The target is a CENP-V/GFA domain-containing protein from Alphaproteobacteria.

Target sequence: MTYRLSGACHCGTIGLELALPRPPEEEVVGACQCSFCRKHNARTVSDPRASARLVVHDPAELQRYRFGLSASEVVLCRRCGVYVAMLMREGDKAWTTINIDALDERARFTGLAEPRDFSGEALEGRRERRKARWTPTELVGWPEEGG

Starting minibinder: DKKELKEKKKILKKMKKILKKVKKSDLLSDESAELRRQIYRQMDKIKRGESSIKEDKKALKKIGKLSKKLIKLN

Folding the sequences together gives this model.
């Protein structure tokens, strides 16, 4: 059974669709402990058997942010400031872990947040773990080049 | 078919016009932000072919009514 959820940043410019293989109540809730995520107190969801769409309705309002040694980037709306997802890209493929609170159905994610600390991982190990755990994601309306 | 695609393009054009008016009238209210999110979501559904012409016309009427109410209050 497929559970279809919708979300967006506050002003709607960055849209989000998520199709889960299980009810949101059964999904594992992550609490990344990196320096960025600690400042957001974000709850995240990722599921390798799910699928997501991350839609940019106005490319000028897409804000991407990278820090440290991370191969991923933070996806924010430049207009309203809402953090939507962490994104890793490789070729034509993309994977995300999604800020649950950007979803309309956010209250259905009732799992206890599990702290996550991966500071000891080498870069290649991080990429393989994310490919295995994060949500396969379609990017729609994204700028072609690196920015 | 080609007739259906033409009708969907007309509806999308009208939704874009409404979106433009909503963005000009009031960027600070929660009601404006919610209406913008609804318009963007409906436009995406139409582009993907996930809704019928009947559903698209109904959504356009609803969005139009909400936008007129929002604009008159501001």
């Amino acid at each position: 059974m497929t559970y279809r959820l919708s979300g967006a940043c506050h002003c709607g410019t960055i849209g989000l669709e998520l199709a889960l293989p299980r009810p949101p109540e059964e999904e594992v809730v992550g609490a990344c402990q990196c320096s960025f995520c600690r400042k957001h107190n974000a709850r995240t969801v990722s599921d390798p058997r799910a699928s997501a769409r991350l839609v940019v309705h106005d490319p000028a309002e897409l804000q991407r942010y990278r820090f440290g040694l991370s191969a991923s980037e933070v996806v924010l709306c430049r207009r309203c400031g809402v953090y939507v997802a962490m994104l890793m890209r490789e070729g034509d493929k993309a994977w995300t872990t999604i800020n649950i609170d950007a979803l309309d159905e956010r209250a259905r994610f009732t799992g206890l947040a599990e702290p996550r600390d991966f500071s000891g991982e080498a870069l290649e190990g991080r990429r393989e773990r994310r490919k295995a755990r994060w949500t396969p994601t379609e990017l729609v309306g994204w700028p072609e080049e690196g920015g | 078919d080609k007739k259906e695609l033409k009708e969907k393009k007309k509806i999308l054009k009208k939704m874009k016009k409404i979106l433009k008016k909503v963005k000009k009238s009031d960027l600070l209210s929660d009601e404006s932000a919610e209406l913008r999110r609804q318009i963007y979501r409906q436009m995406d559904k139409i582009k993907r072919g996930e809704s019928s012409i009947k559903e698209d016309k109904k959504a356009l009427k609803k969005i139009g009514k909400l936008s007129k109410k929002l604009i008159k209050l501001n």

All structures and binding effects here were computed rather than measured, so they could be mistaken.

Round 1 tried K23N+Y40F, and the model said it strengthened the interface. The starting binder had no reliable placement, but now its Phe40, on helix 2, lay against target Gly12, Thr13 and His57, while Asn23 on helix 1 grazed target Arg79. Dropping the tyrosine hydroxyl may have made the ring easier to bury, though neither mutation was tested alone. This became the parent.

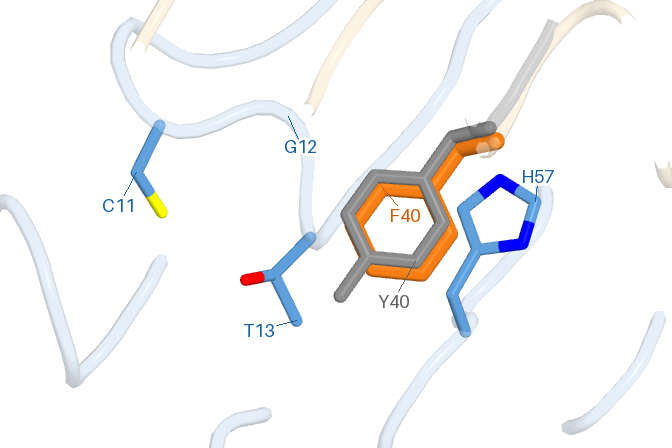
Y40F beside target Gly12, Thr13 and His57, with the old side chain gray, the new one orange and target residues blue. These views use one predicted model apiece and draw its polar contacts as dashes; the text follows the consensus of the predictions, so the two can differ.

In round 2, the binder with A33G+F40Y was a far weaker predicted hit than the parent and was dropped. Ala33 had rested on target His10 and Phe40 on the Gly12 patch, but the variant could not be placed reliably. Glycine may have loosened the helix, or the restored hydroxyl may have fitted poorly.

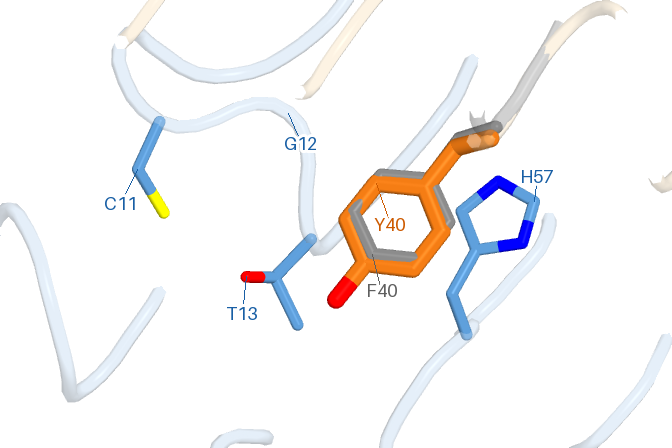
F40Y beside target Gly12, Thr13 and His57.

Swapped into the parent in round 3, L19Q+L27I boosted predicted binding and was kept. Neither leucine had held a steady contact. Gln19 hydrogen-bonded to the backbone of target His57, which a leucine side chain cannot do, and Ile27 in the binder's loop nestled against target Cys11 and Arg79. The backbones of binder Asn23 and Ser25 also bonded to Arg79, and Asn23 met target Asp58, while binder Arg36 stopped packing against Arg79.

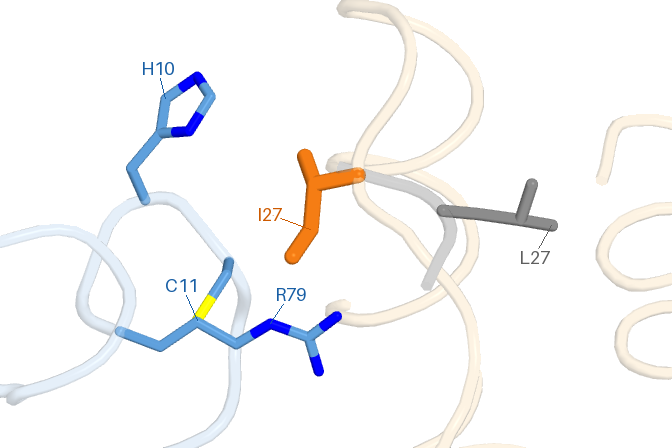
L27I near target His10, Cys11 and Arg79, with the old binder laid onto the new pose.

In round 4, I27K+I53V had a roughly neutral influence on predicted binding, so the parent stayed. Lys27 only brushed target Arg79, giving up the isoleucine's packing, and binder Asn23 lost its bond to that arginine. Binder Arg36 leaned on Arg79 again, perhaps compensating. Binder position 53, on helix 3, made no steady contact either way.

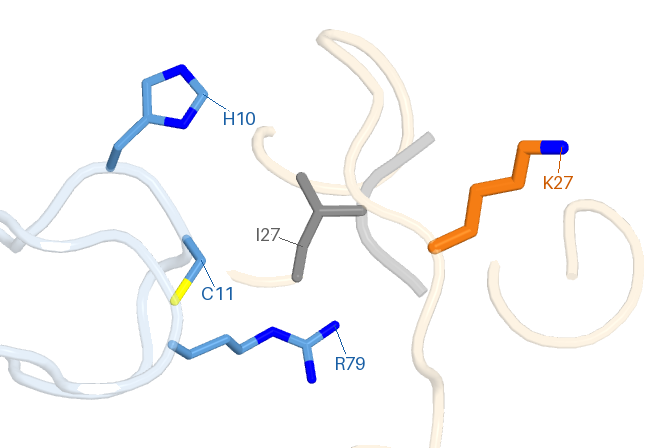
I27K near target His10, Cys11 and Arg79.

For round 5, the model said D26P+R36K weakened the interface, and it was discarded. Binder Asp26 had only skimmed target Arg79, whereas Arg36 had hydrogen-bonded to target Thr13 and the Cys11 backbone. No dependable pose remained. Lysine may bridge those two sites less well than arginine's branched head, or proline may have distorted the loop.

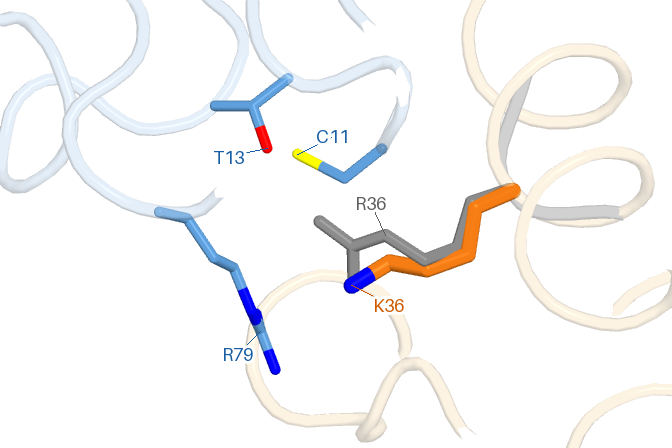
R36K near target Cys11, Thr13 and Arg79.

The round 6 binder, with R37F+F40I, was a far weaker hit in the prediction. Arg37 had lain against target Ala8 and bonded to the His10 backbone, a bond phenylalanine's side chain cannot supply. Isoleucine also replaced the flat ring at binder position 40. Either loss could explain why the variant found no convincing placement.

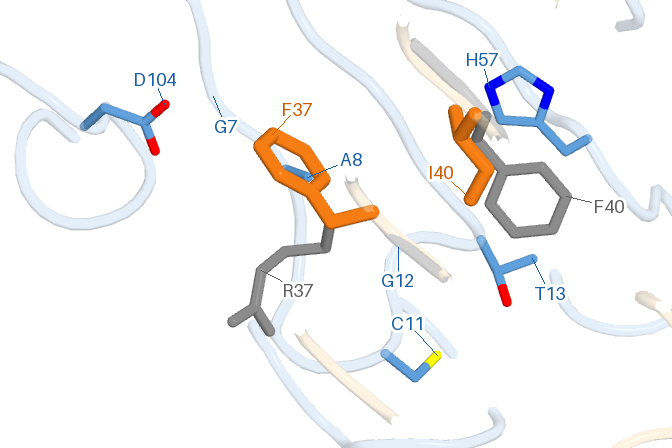
R37F+F40I laid onto the earlier design's pose, near target Ala8, Gly12, Thr13 and His57.

Introduced in round 7, I27K+R36F severely impaired modelled binding. The binder had no trustworthy pose once it lacked the two side chains that met target Cys11. Since I27K had been tolerated in round 4, suspicion fell on the loss of Arg36's hydrogen bonds, although the mutations may have compounded each other.

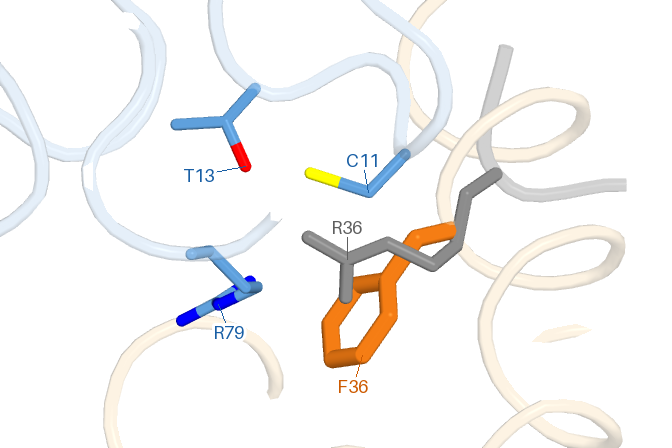
R36F near target Cys11, Thr13 and Arg79.

In round 8, F40Y+D44V strongly disfavored predicted binding. Binder Asp44 had formed a salt bridge with target Arg53 and touched Val55. Valine cannot pair with a charge, and tyrosine again put a hydroxyl on the ring at position 40. The pose became uncertain, and the blame could not be divided.

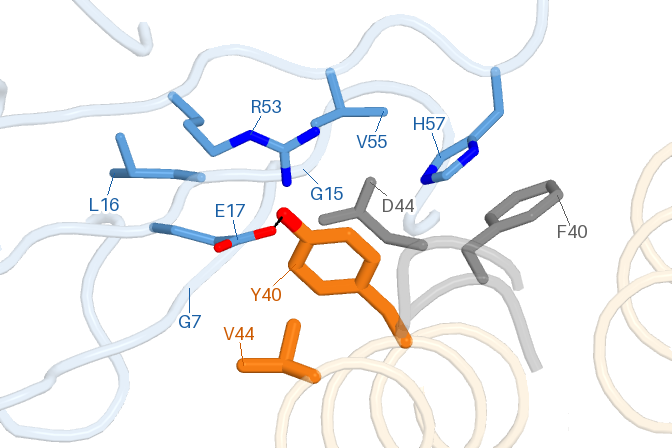
F40Y+D44V with target Glu17, Arg53, Val55 and His57.

According to the model, round 9's F40H+R48D greatly weakened the interface. Binder Arg48 had sat against target Arg53 despite their like charges, so aspartate might have looked helpful, yet no reliable complex emerged. Replacing Phe40 with a smaller, more polar ring may have outweighed any benefit, or the arginine packing itself mattered.

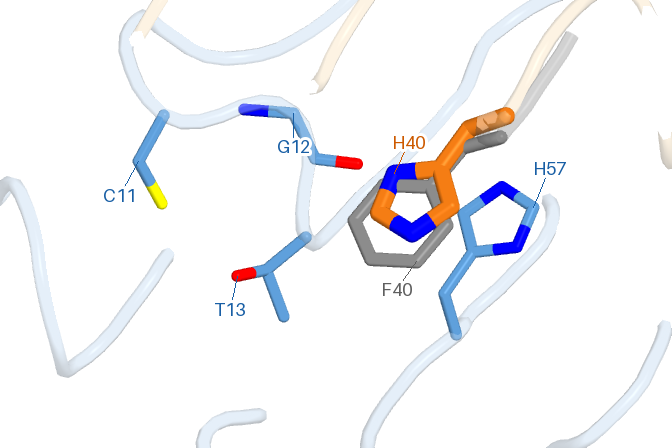
F40H beside target Gly12, Thr13 and His57.

With N23G+F40S in round 10, the binder was a much weaker predicted hit. Asn23 had bonded to the target's His57 backbone and rested on Asp58. Glycine removed that side chain, and serine was probably too small to cover Phe40's patch. The variant had no credible pose, and the round 3 design remained the parent.

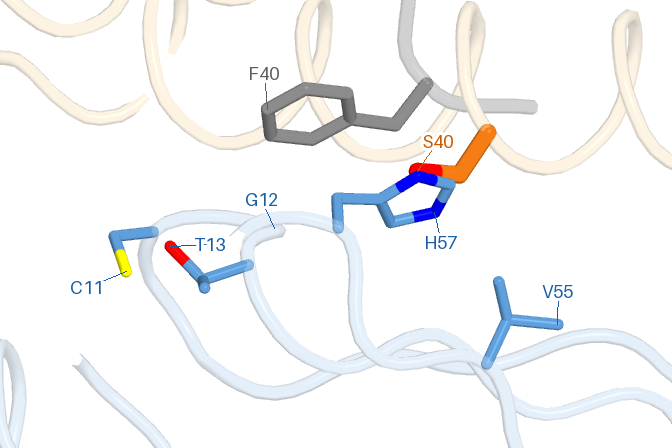
F40S laid onto the earlier design's pose, near target Gly12, Thr13, Val55 and His57.

Swapped in for round 11, N23I+D26K boosted computed binding and was carried forward. Ile23 gave up the bond to the target's His57 backbone but kept the contacts with Asp58 and Arg79. Lys26, like the aspartate, only grazed Arg79, while binder Arg41 gained packing against target Ser6. These contacts did not clearly explain the gain.

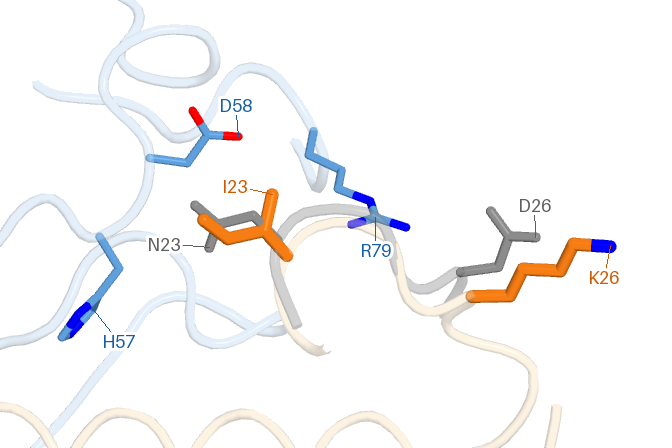
N23I+D26K near target His57, Asp58 and Arg79.

In round 12, I23N+K47I favored predicted binding and gave the next parent. Asn23 recovered its bond to the target's His57 backbone, and binder Gln19 moved from that backbone to bond with and lie against the His57 side chain. Binder Arg37 lost its packing against target Gly12. Lys47 had skimmed His57, and Ile47 lightly touched target Arg53, His57 and Val140. A nonpolar residue may suit that edge, but its effect was not isolated.

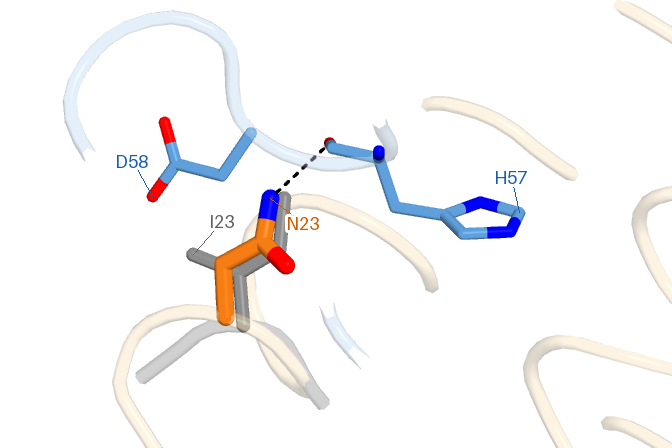
I23N beside target His57 and Asp58.

In round 13, the model said Q19N+I47E weakened the interface sharply. The shorter Asn19 bonded to the backbone of target His57 rather than engaging its ring, and Glu47 lost the isoleucine's light contacts. A new salt bridge from binder Arg48 to target Glu17 apparently did not compensate, and the parent stayed.

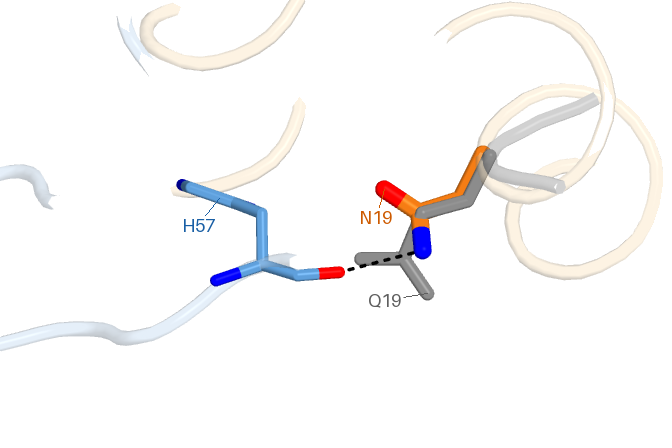
Q19N beside target His57.

Round 14's binder, with A33L+F40M, was predicted to be a far weaker hit. Leu33 packed against target His10 and Cys11, where alanine had only brushed His10. Met40 kept target Gly12 and His57 but lost Thr13. Binder Arg37 also left target Ala8, and binder Asp44 lost its salt bridge to target Arg53. New contacts with target His57 and Glu17 suggested that helix 2 had settled differently.

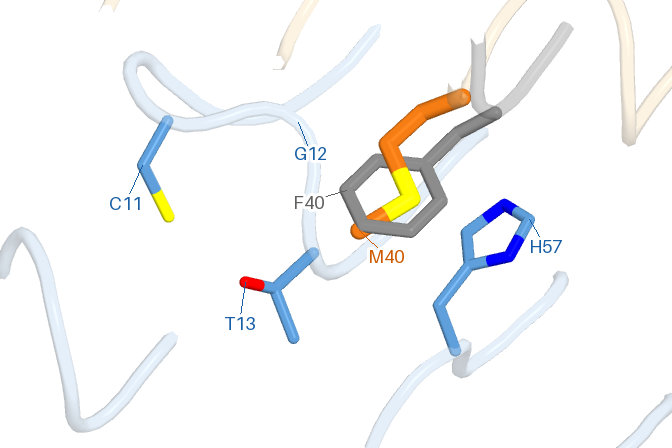
F40M beside target Gly12, Thr13 and His57.

Put into the parent in round 15, Q19L+K26D badly impaired predicted binding. Leu19 lacked glutamine's hydrogen bond and hardly reached target His57, and Asp26 lost the faint touch on target Arg79. As in round 14, binder Asp44 traded target Arg53 for His57, binder Arg37 left target Ala8, and binder Arg48 paired with target Glu17.

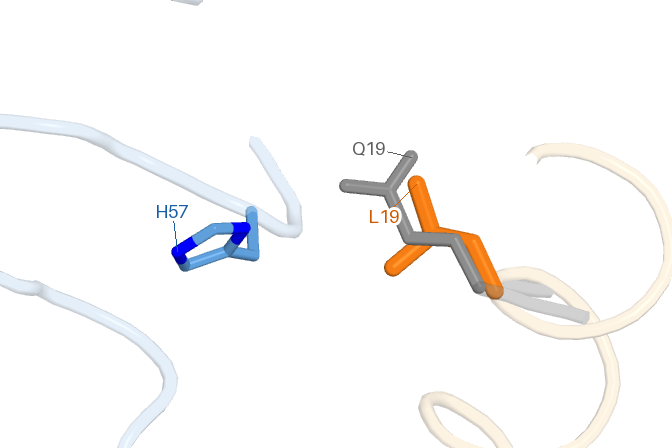
Q19L beside target His57.

In round 16, R36P+F40Y within the binding helix heavily disfavored modelled binding. Proline removed the side chain that had held target Cys11 and Thr13, and probably disrupted the helix too. Like every other design with Tyr40, this one could not be placed with confidence.

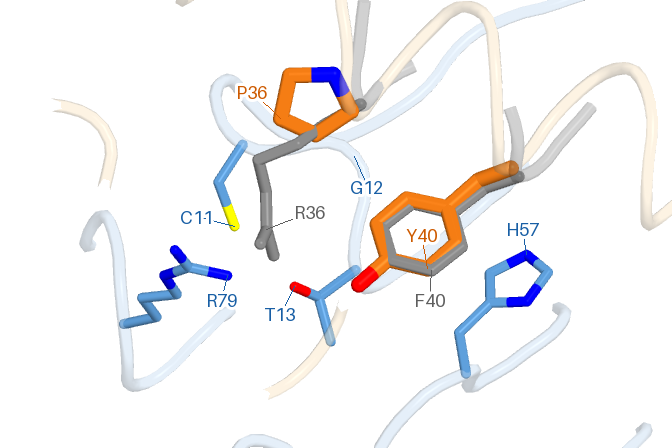
R36P+F40Y near target Cys11, Gly12, Thr13, His57 and Arg79.

For round 17, the model said Q19L+R48K left the interface far weaker. Lys48 stayed against target Arg53, as arginine had, and added a salt bridge to target Glu17. Leu19 again gave up the hold on target His57. Two large losses sharing Q19L pointed toward the glutamine, though neither tested it alone.

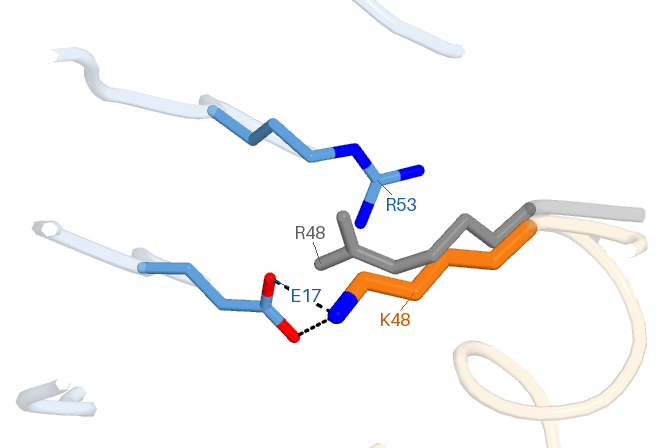
R48K near target Glu17 and Arg53.

In round 18, the binder with N23H+R48H was a far weaker predicted hit than the parent. His23 kept asparagine's contacts and added packing against target His57, while His48 replaced the like-charge pairing with a hydrogen bond to target Arg53. However, binder Gln19 lost both its His57 contacts, possibly crowded out by the bulkier His23.

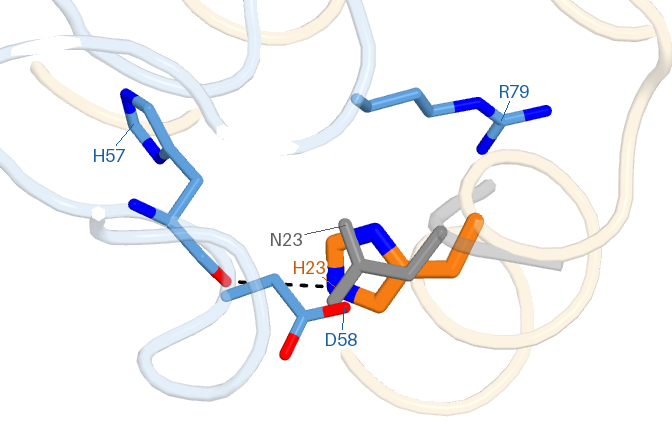
N23H near target His57, Asp58 and Arg79.

The best design was therefore the round 12 parent, which carried L19Q+D26K+L27I+Y40F+K47I along with K23N and was predicted to bind far better than the start.

Final sequence: DKKELKEKKKILKKMKKIQKKVNKSKILSDESAELRRQIFRQMDKIIRGESSIKEDKKALKKIGKLSKKLIKLN

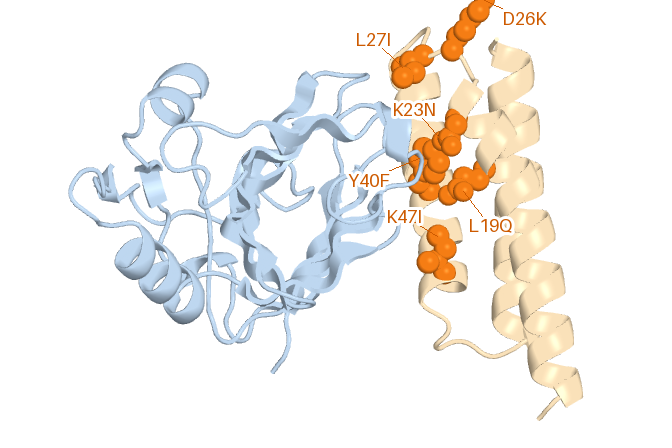
The final complex, with the target pale blue, the binder pale orange and side chains that differ from the start as orange spheres.

For this target, the predictions favored phenylalanine at binder position 40, covering target Gly12, Thr13 and His57. Along the same helix they favored Arg36 and Arg37 for hydrogen bonds to the target's His10 to Thr13 loop, and an acidic residue at 44 facing target Arg53. Binder Arg41 added a salt bridge to target Asp104, and Arg48 lay against target Arg53. On helix 1, the best combination used the amides Gln19 and Asn23 to hold the ring and backbone of target His57, although isoleucine was also workable at 23. The binder backbone at 23 and 25 bonded to target Arg79, with Ile27 packed alongside in a more forgiving position.

The predictions argued against replacing Phe40, even with tyrosine, shortening Gln19 or making it nonpolar, giving up Arg36 or Arg37, and putting glycine or proline in the contact helices, with the caveat that all these mutations came in pairs. Extra contacts alone were a poor guide: every variant that gained a salt bridge to target Glu17 was predicted to bind far worse.